Swaps in a minibinder against a Vibrio acetyltransferase

The surface this binder covers on a Vibrio acetyltransferase is one face of a helix, together with the loop leading into it and a second loop nearby. The helix presents a serine at one end, valines and tyrosines in the middle, and a glutamine and an arginine at the other end. The binder is a helical miniprotein of 68 residues. All structures and binding outcomes here are computed rather than measured.

Target sequence, possibly one domain of the protein: MTNFKHDEDQGRYQVEVAPNQWAHLDYSAQGEVLAITHTFVPDELRGQGCGKVLMETVLKDMEASGKKVKPICSYAVVYLQRQTQWQHLLAN

Starting binder: GFSPFEQFMAVLKVARLSEEEREAARELLRRMREEGYSEAEKDRVGYAVIRKVLEGYTPLEALRMQLQ

Predicted starting complex, target first:
Amino acid sequence: MTNFKHDEDQGRYQVEVAPNQWAHLDYSAQGEVLAITHTFVPDELRGQGCGKVLMETVLKDMEASGKKVKPICSYAVVYLQRQTQWQHLLAN
Amino acid sequence: GFSPFEQFMAVLKVARLSEEEREAARELLRRMREEGYSEAEKDRVGYAVIRKVLEGYTPLEALRMQLQ
Repeated sequence: MTNFKHDEDQGRYQVEVAPNQWAHLDYSAQGEVLAITHTFVPDELRGQGCGKVLMETVLKDMEASGKKVKPICSYAVVYLQRQTQWQHLLAN
Repeated sequence: GFSPFEQFMAVLKVARLSEEEREAARELLRRMREEGYSEAEKDRVGYAVIRKVLEGYTPLEALRMQLQ
């Protein structure tokens, strides 16, 4: 189980993507649609797949909460283009 | 379904990019057009940018690597 914190008031997920290493994702809410505006993974973790851990954790929680998703930041756009298992969450 | 170049073009259309990122993308596309890149060369560029973004580089960093 991946540790995460969700601050709904600020529109931020914080995810422990490796032991004692945290990434975060920012979104803005537009009703039931969450627009992913920023992803942040520590530079020392580049190339280690931690962006996938961040996205998988967040998308799973958004799905469980009945949300739709709109990718805005470049990472989220690329990720959701390529990860067909999550495309059912895309808002029009 | 989409080729690496098509994925690259889709990112340029959909993602929120800074003005610097848009300028770098325009320059890369202009160079590729003027130098007559083949479809394979376009795909190689598109793949390189997409892979760097997935590795955690900013779009600006990824685009500048292709412009060197």

In the starting model, binder Val11, Val14, Ala15, Ile50, Val53 and Leu54 cover the target helix around Val77 and Val78. Binder Arg16 and Glu55 form backbone hydrogen bonds with the target's loops, and binder Glu61 makes a salt bridge with target Arg46. Each variant is built on and compared with the current lead, the best design so far, beginning with this one.

A15I is predicted to diminish binding. Binder Ala15, in the loop after helix 1, rests against target Ser74 and Val77, and with isoleucine there the binder cannot be placed reliably. A space suited to a methyl group probably has no room for a larger, branched side chain. Alanine stays.

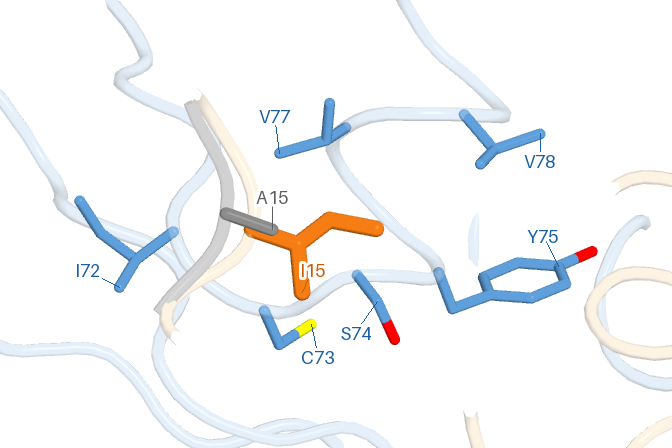
A15I laid onto the earlier design's pose, with the old side chain in gray, the new one in orange and target residues, including Ser74 and Val77, in blue. Here and below, any dashes link polar atoms that lie close in one sampled model; a bond that most other predictions lack is treated as absent in the text.

With L54W, in binder helix 3, the variant ranks worse. The leucine lies against target Tyr75, Val78 and Arg82, whereas the tryptophan variant has no dependable binding arrangement. The broad, rigid indole may be unable to settle where leucine fits, and the swap is dropped.

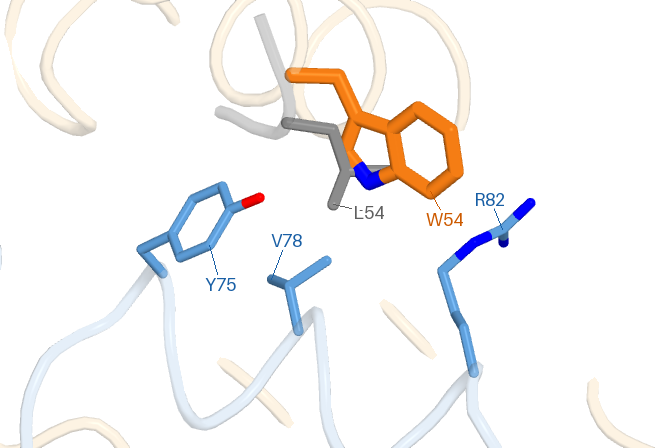
L54W overlaid on the earlier design's pose, beside target Tyr75, Val78 and Arg82.

The helix 1 swap Q7L is predicted to be deleterious. Binder Gln7 hydrogen bonds to target Arg82, which a leucine side chain cannot do. Losing that polar partner is a plausible cause, although the variant's placement is too uncertain to show new contacts. The current lead is unchanged.

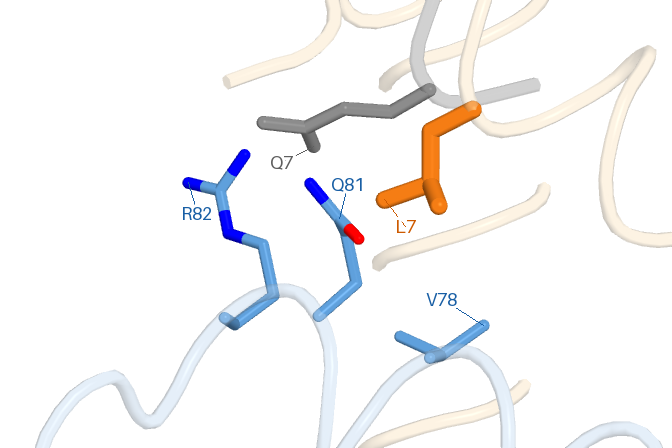
Q7L with target Val78, Gln81 and Arg82.

V11M, also in helix 1, is predicted to be neutral. Binder Val11 touches target Val78, and the longer methionine reaches Ser74 as well. Meanwhile binder Val53 gains target Ser74 and loses Val78. The packing seems to be redistributed with no net benefit, so valine is retained.

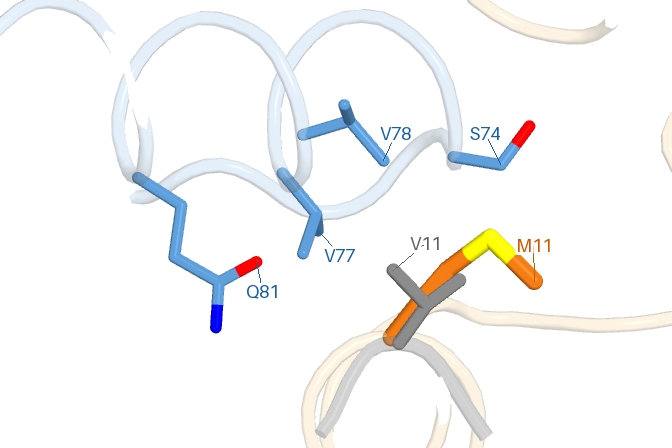
V11M among target Ser74, Val77, Val78 and Gln81.

A15H is expected to reduce affinity. The loop alanine's fit against target Ser74 and Val77 gives way to a complex that cannot be modelled with confidence. Histidine and isoleucine differ greatly in chemistry but are both larger than alanine, which suggests that size is the difficulty. The swap is set aside.

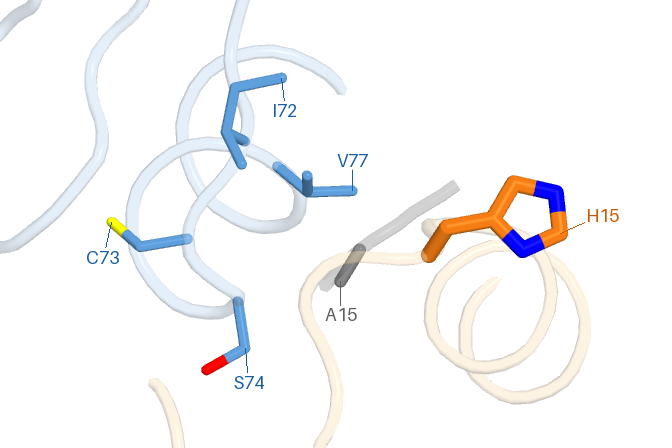
A15H laid onto the earlier design's pose, near target Ile72, Cys73, Ser74 and Val77.

The Q7R variant ranks worse than the current lead. Where the binder's glutamine hydrogen bonds to target Arg82, arginine would bring one positive charge toward another, and its side chain offers no hydrogen bond acceptor. This remains an inference because no trustworthy bound structure emerges. Glutamine stays.

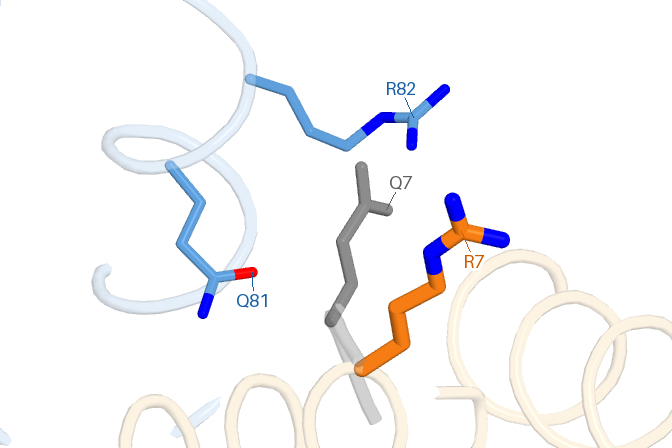
Q7R superimposed on the earlier design's pose, with target Gln81 and Arg82.

Y47E, in helix 3, is predicted to boost binding greatly. Binder Tyr47 has no consistent contact with the target, while glutamate forms a salt bridge with target Arg82. Binder Gln7 also gains packing and a backbone hydrogen bond with target Gln81, and binder Leu54 shifts from target Arg82 to Tyr79. Along the target loop, binder Glu55 loses its packing against Gly47 and binder Tyr57 its contact with Arg46. Giving Arg82 a negative partner probably helps seat this end of the interface, outweighing those losses. The variant becomes the current lead.

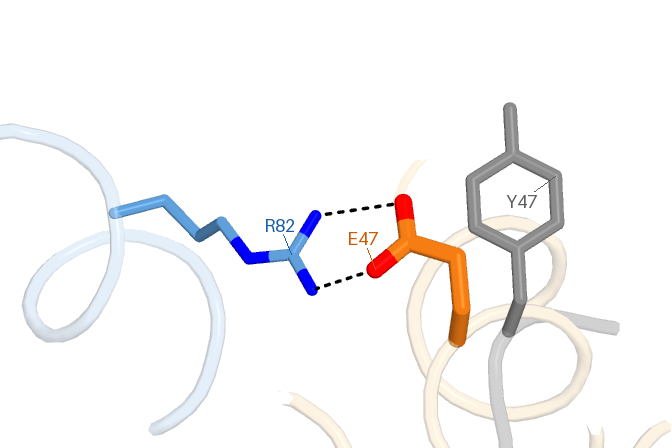
Y47E and target Arg82.

With P59L, in helix 4, the modelled interface improves by a large margin. Both proline and leucine touch target Ser74, and binder Tyr57 regains its contact with target Arg46. Leucine may fill the space beside the serine more fully, or removing proline's constraint on the backbone may let the preceding loop settle. The contacts do not distinguish these explanations. P59L is carried forward alongside Y47E.

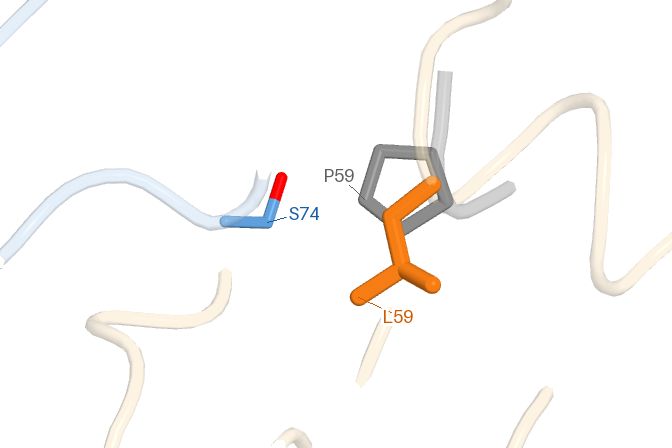
P59L next to target Ser74.

A15T ranks far worse and is discarded. Threonine keeps the alanine's contact with target Ser74 but loses Val77, and neighbouring binder Arg16 loses both its packing and its backbone hydrogen bond with target Ile72. Even a modest increase in size appears to push the binder loop away, in keeping with the isoleucine and histidine results.

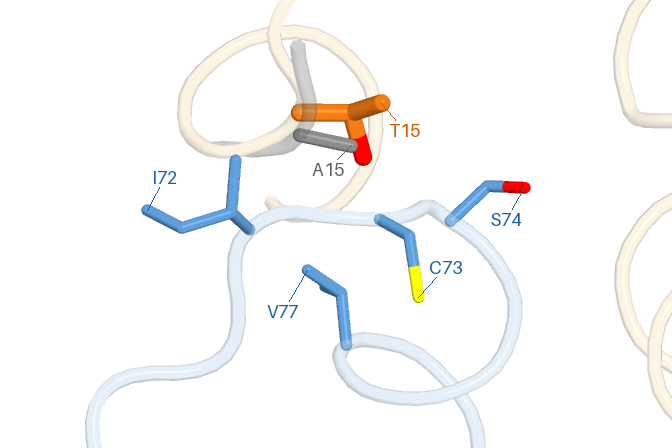
A15T with target Ile72, Cys73, Ser74 and Val77.

Predicted binding is essentially unchanged by E55M, in helix 3. In the current lead's model, binder Glu55 lies against target Gly47 and shares a backbone-to-backbone hydrogen bond with it. Methionine gives up the packing but keeps the bond. The useful interaction here probably belongs to the main chain, which either residue can supply. Glutamate remains.

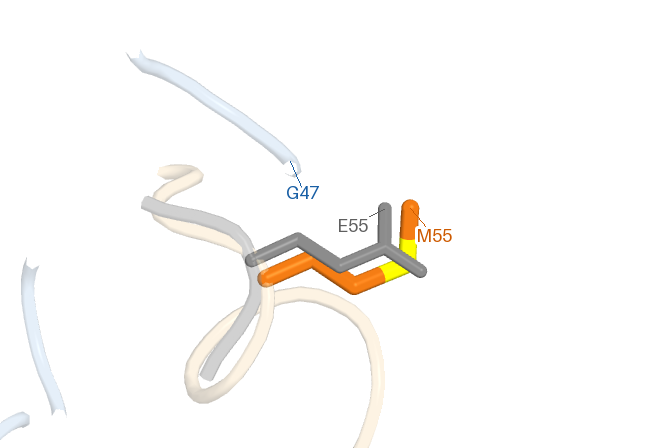
E55M beside target Gly47.

I50F, also in helix 3, is expected to reduce affinity sharply. In this comparison binder Ile50 contacts target Arg82, and phenylalanine touches both Val78 and Arg82. Binder Leu54 also picks up Arg82, but binder Gln7 loses its backbone hydrogen bond with target Gln81. The ring may act as a wedge, adding contact locally while disturbing the polar fit nearby. Isoleucine is kept.

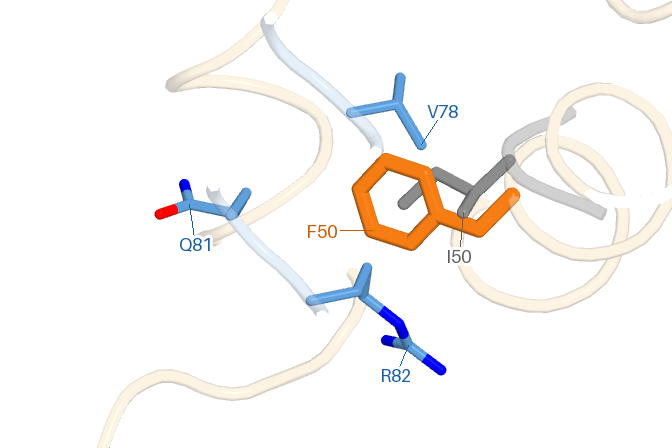
I50F with target Val78, Gln81 and Arg82.

A10R, in helix 1, is predicted to be beneficial. Alanine and arginine alike only graze target Gln81, so the contacts do not explain the gain. A longer-range electrostatic effect or an influence on the binder's own helix is possible. The swap joins Y47E and P59L in the current lead.

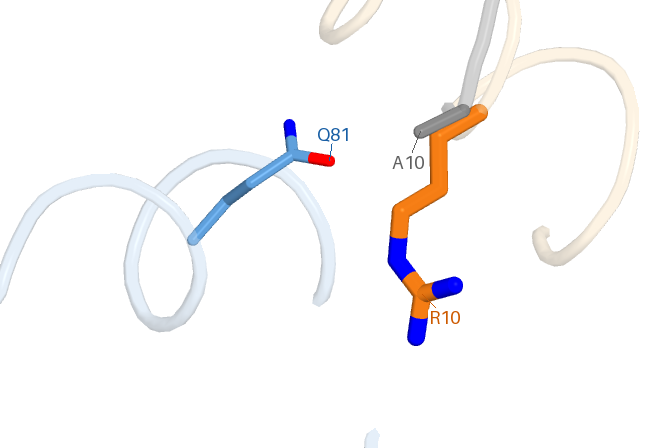
A10R near target Gln81.

The loop swap R16E ranks about level with the current lead. Glutamate preserves the arginine's packing and backbone-to-backbone hydrogen bond with target Ile72. Since reversing the charge makes so little difference, the position of the backbone probably matters more than the end of the side chain. The binder keeps Arg16.

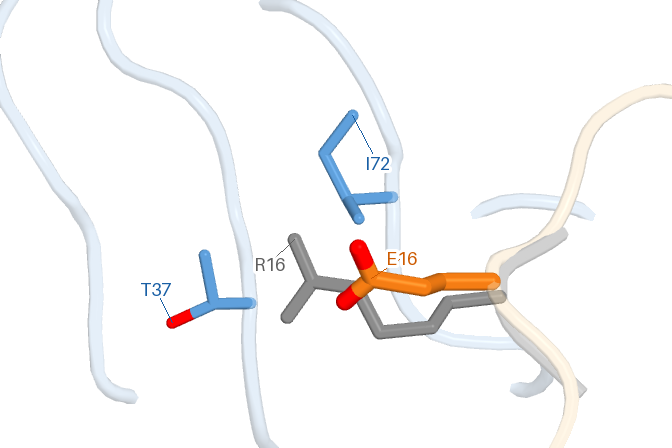
R16E with target Thr37 and Ile72.

With Q7D, the modelled interface deteriorates. Aspartate retains the glutamine's packing and backbone hydrogen bond with target Gln81, and the hydrogen bond to target Arg82 becomes a salt bridge. These contacts alone do not account for the decline. Arg82 already pairs with binder Glu47, so another acid nearby may bring repulsion and a cost for shedding water, with little in return. The swap is not adopted.

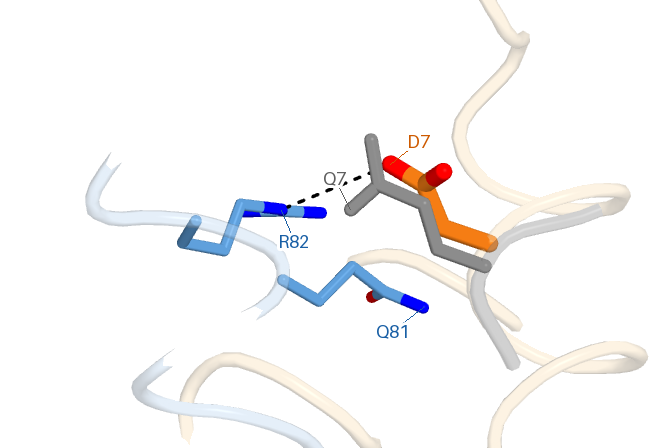
Q7D beside target Gln81 and Arg82.

E47D is predicted to diminish binding. Binder Glu47 forms a salt bridge with target Arg82, but aspartate, shorter by a methylene group, makes no lasting target contact. Binder Leu54 also slips from target Tyr79 back to Arg82, as it sits when position 47 is tyrosine. The negative charge apparently needs enough reach to be useful, and glutamate stays.

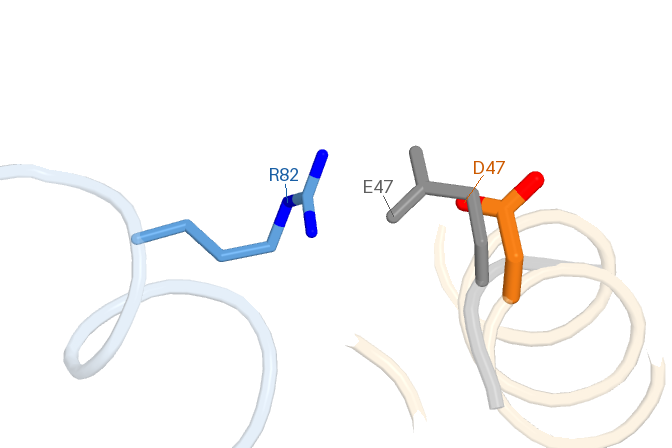
E47D and target Arg82.

L59R is predicted to be strongly deleterious. Binder Leu59 sits against target Ser74, and with arginine the binder finds no well-defined position on the target. Proline and leucine are both compact and nonpolar by comparison, so the site may have trouble housing a long, charged side chain. Leucine is retained.

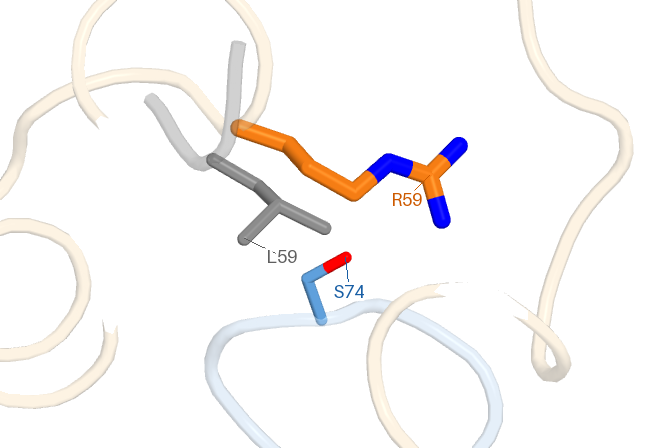
L59R next to target Ser74.

Q7Y ranks worse than the current lead and is not kept. Tyrosine lies against target Gln81 and Arg82 but loses the hydrogen bonds that glutamine makes to them. Taken with leucine, arginine and aspartate, this suggests that the position is best served by a neutral side chain with glutamine's length and hydrogen bonding geometry.

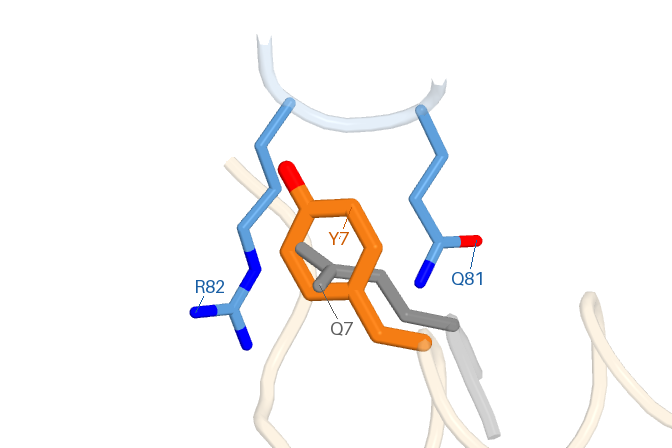
Q7Y with target Gln81 and Arg82.

L54S is expected to reduce affinity substantially. In the current lead, binder Leu54 covers target Val78 and Tyr79. Serine only brushes target Tyr75, Val78 and Arg82, and binder Ala15 loses its contact with target Val77. The small polar residue probably leaves a gap in the hydrophobic centre. As tryptophan also ranks below leucine, a medium-sized nonpolar side chain seems to fit best, and leucine stays.

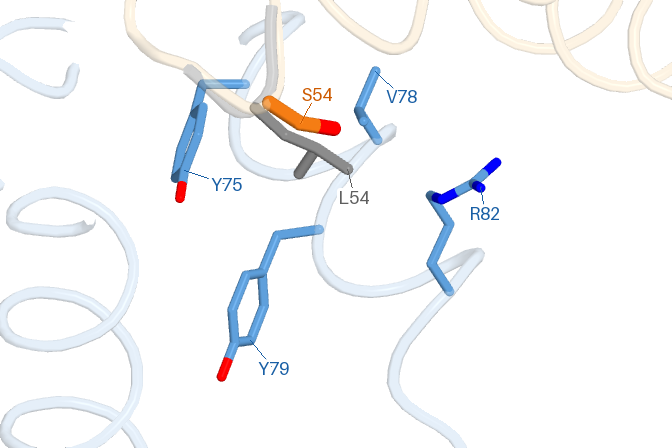
L54S among target Tyr75, Val78, Tyr79 and Arg82.

The best design overall carries Y47E, P59L and A10R. It ranks far better than the starting binder, and its interface is predicted with confidence.

Final binder: GFSPFEQFMRVLKVARLSEEEREAARELLRRMREEGYSEAEKDRVGEAVIRKVLEGYTLLEALRMQLQ

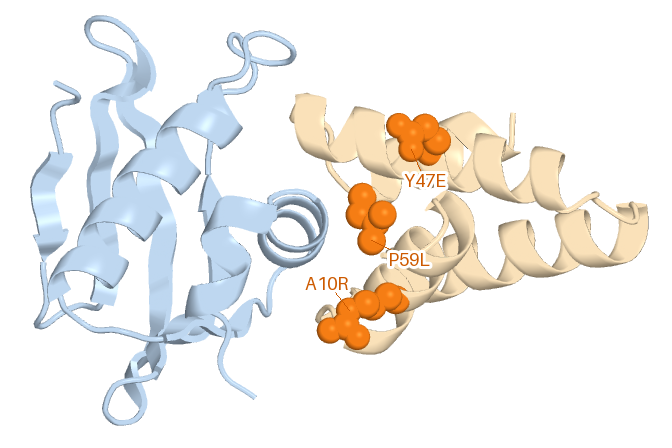
The whole final complex, with the target in pale blue, the binder in pale orange and the side chains changed by A10R, Y47E and P59L as orange spheres.

For this target, the predictions favor a close-fitting aliphatic surface over the middle of the helix. Binder Val11, Val14, Ile50, Val53 and Leu54 together cover target Tyr75, Val77, Val78 and Tyr79. Near target Ser74, the models prefer a very small residue at binder position 15, where alanine outranks every replacement tried, and leucine at position 59.

At the polar end of the helix, they favor an acid long enough to reach target Arg82, as binder Glu47 is, and a neutral glutamine at position 7 to hydrogen bond with target Gln81 and Arg82. Arginine is preferred over alanine at binder position 10, for reasons that remain unclear. At the edges, binder positions 16 and 55 hold target Ile72 and Gly47 through the backbone and tolerate the swaps tried. Binder Tyr57 and Glu61 engage target Arg46, though no variant tests them directly.

The predictions argue against added bulk at binder position 15, large aromatic rings at 50 and 54, a small polar residue at 54, a shorter acid at 47, arginine at 59, and charged or hydrophobic replacements at 7. An added contact or salt bridge does not by itself improve predicted binding, and appears to help only when the surrounding packing and hydrogen bonds can accommodate it.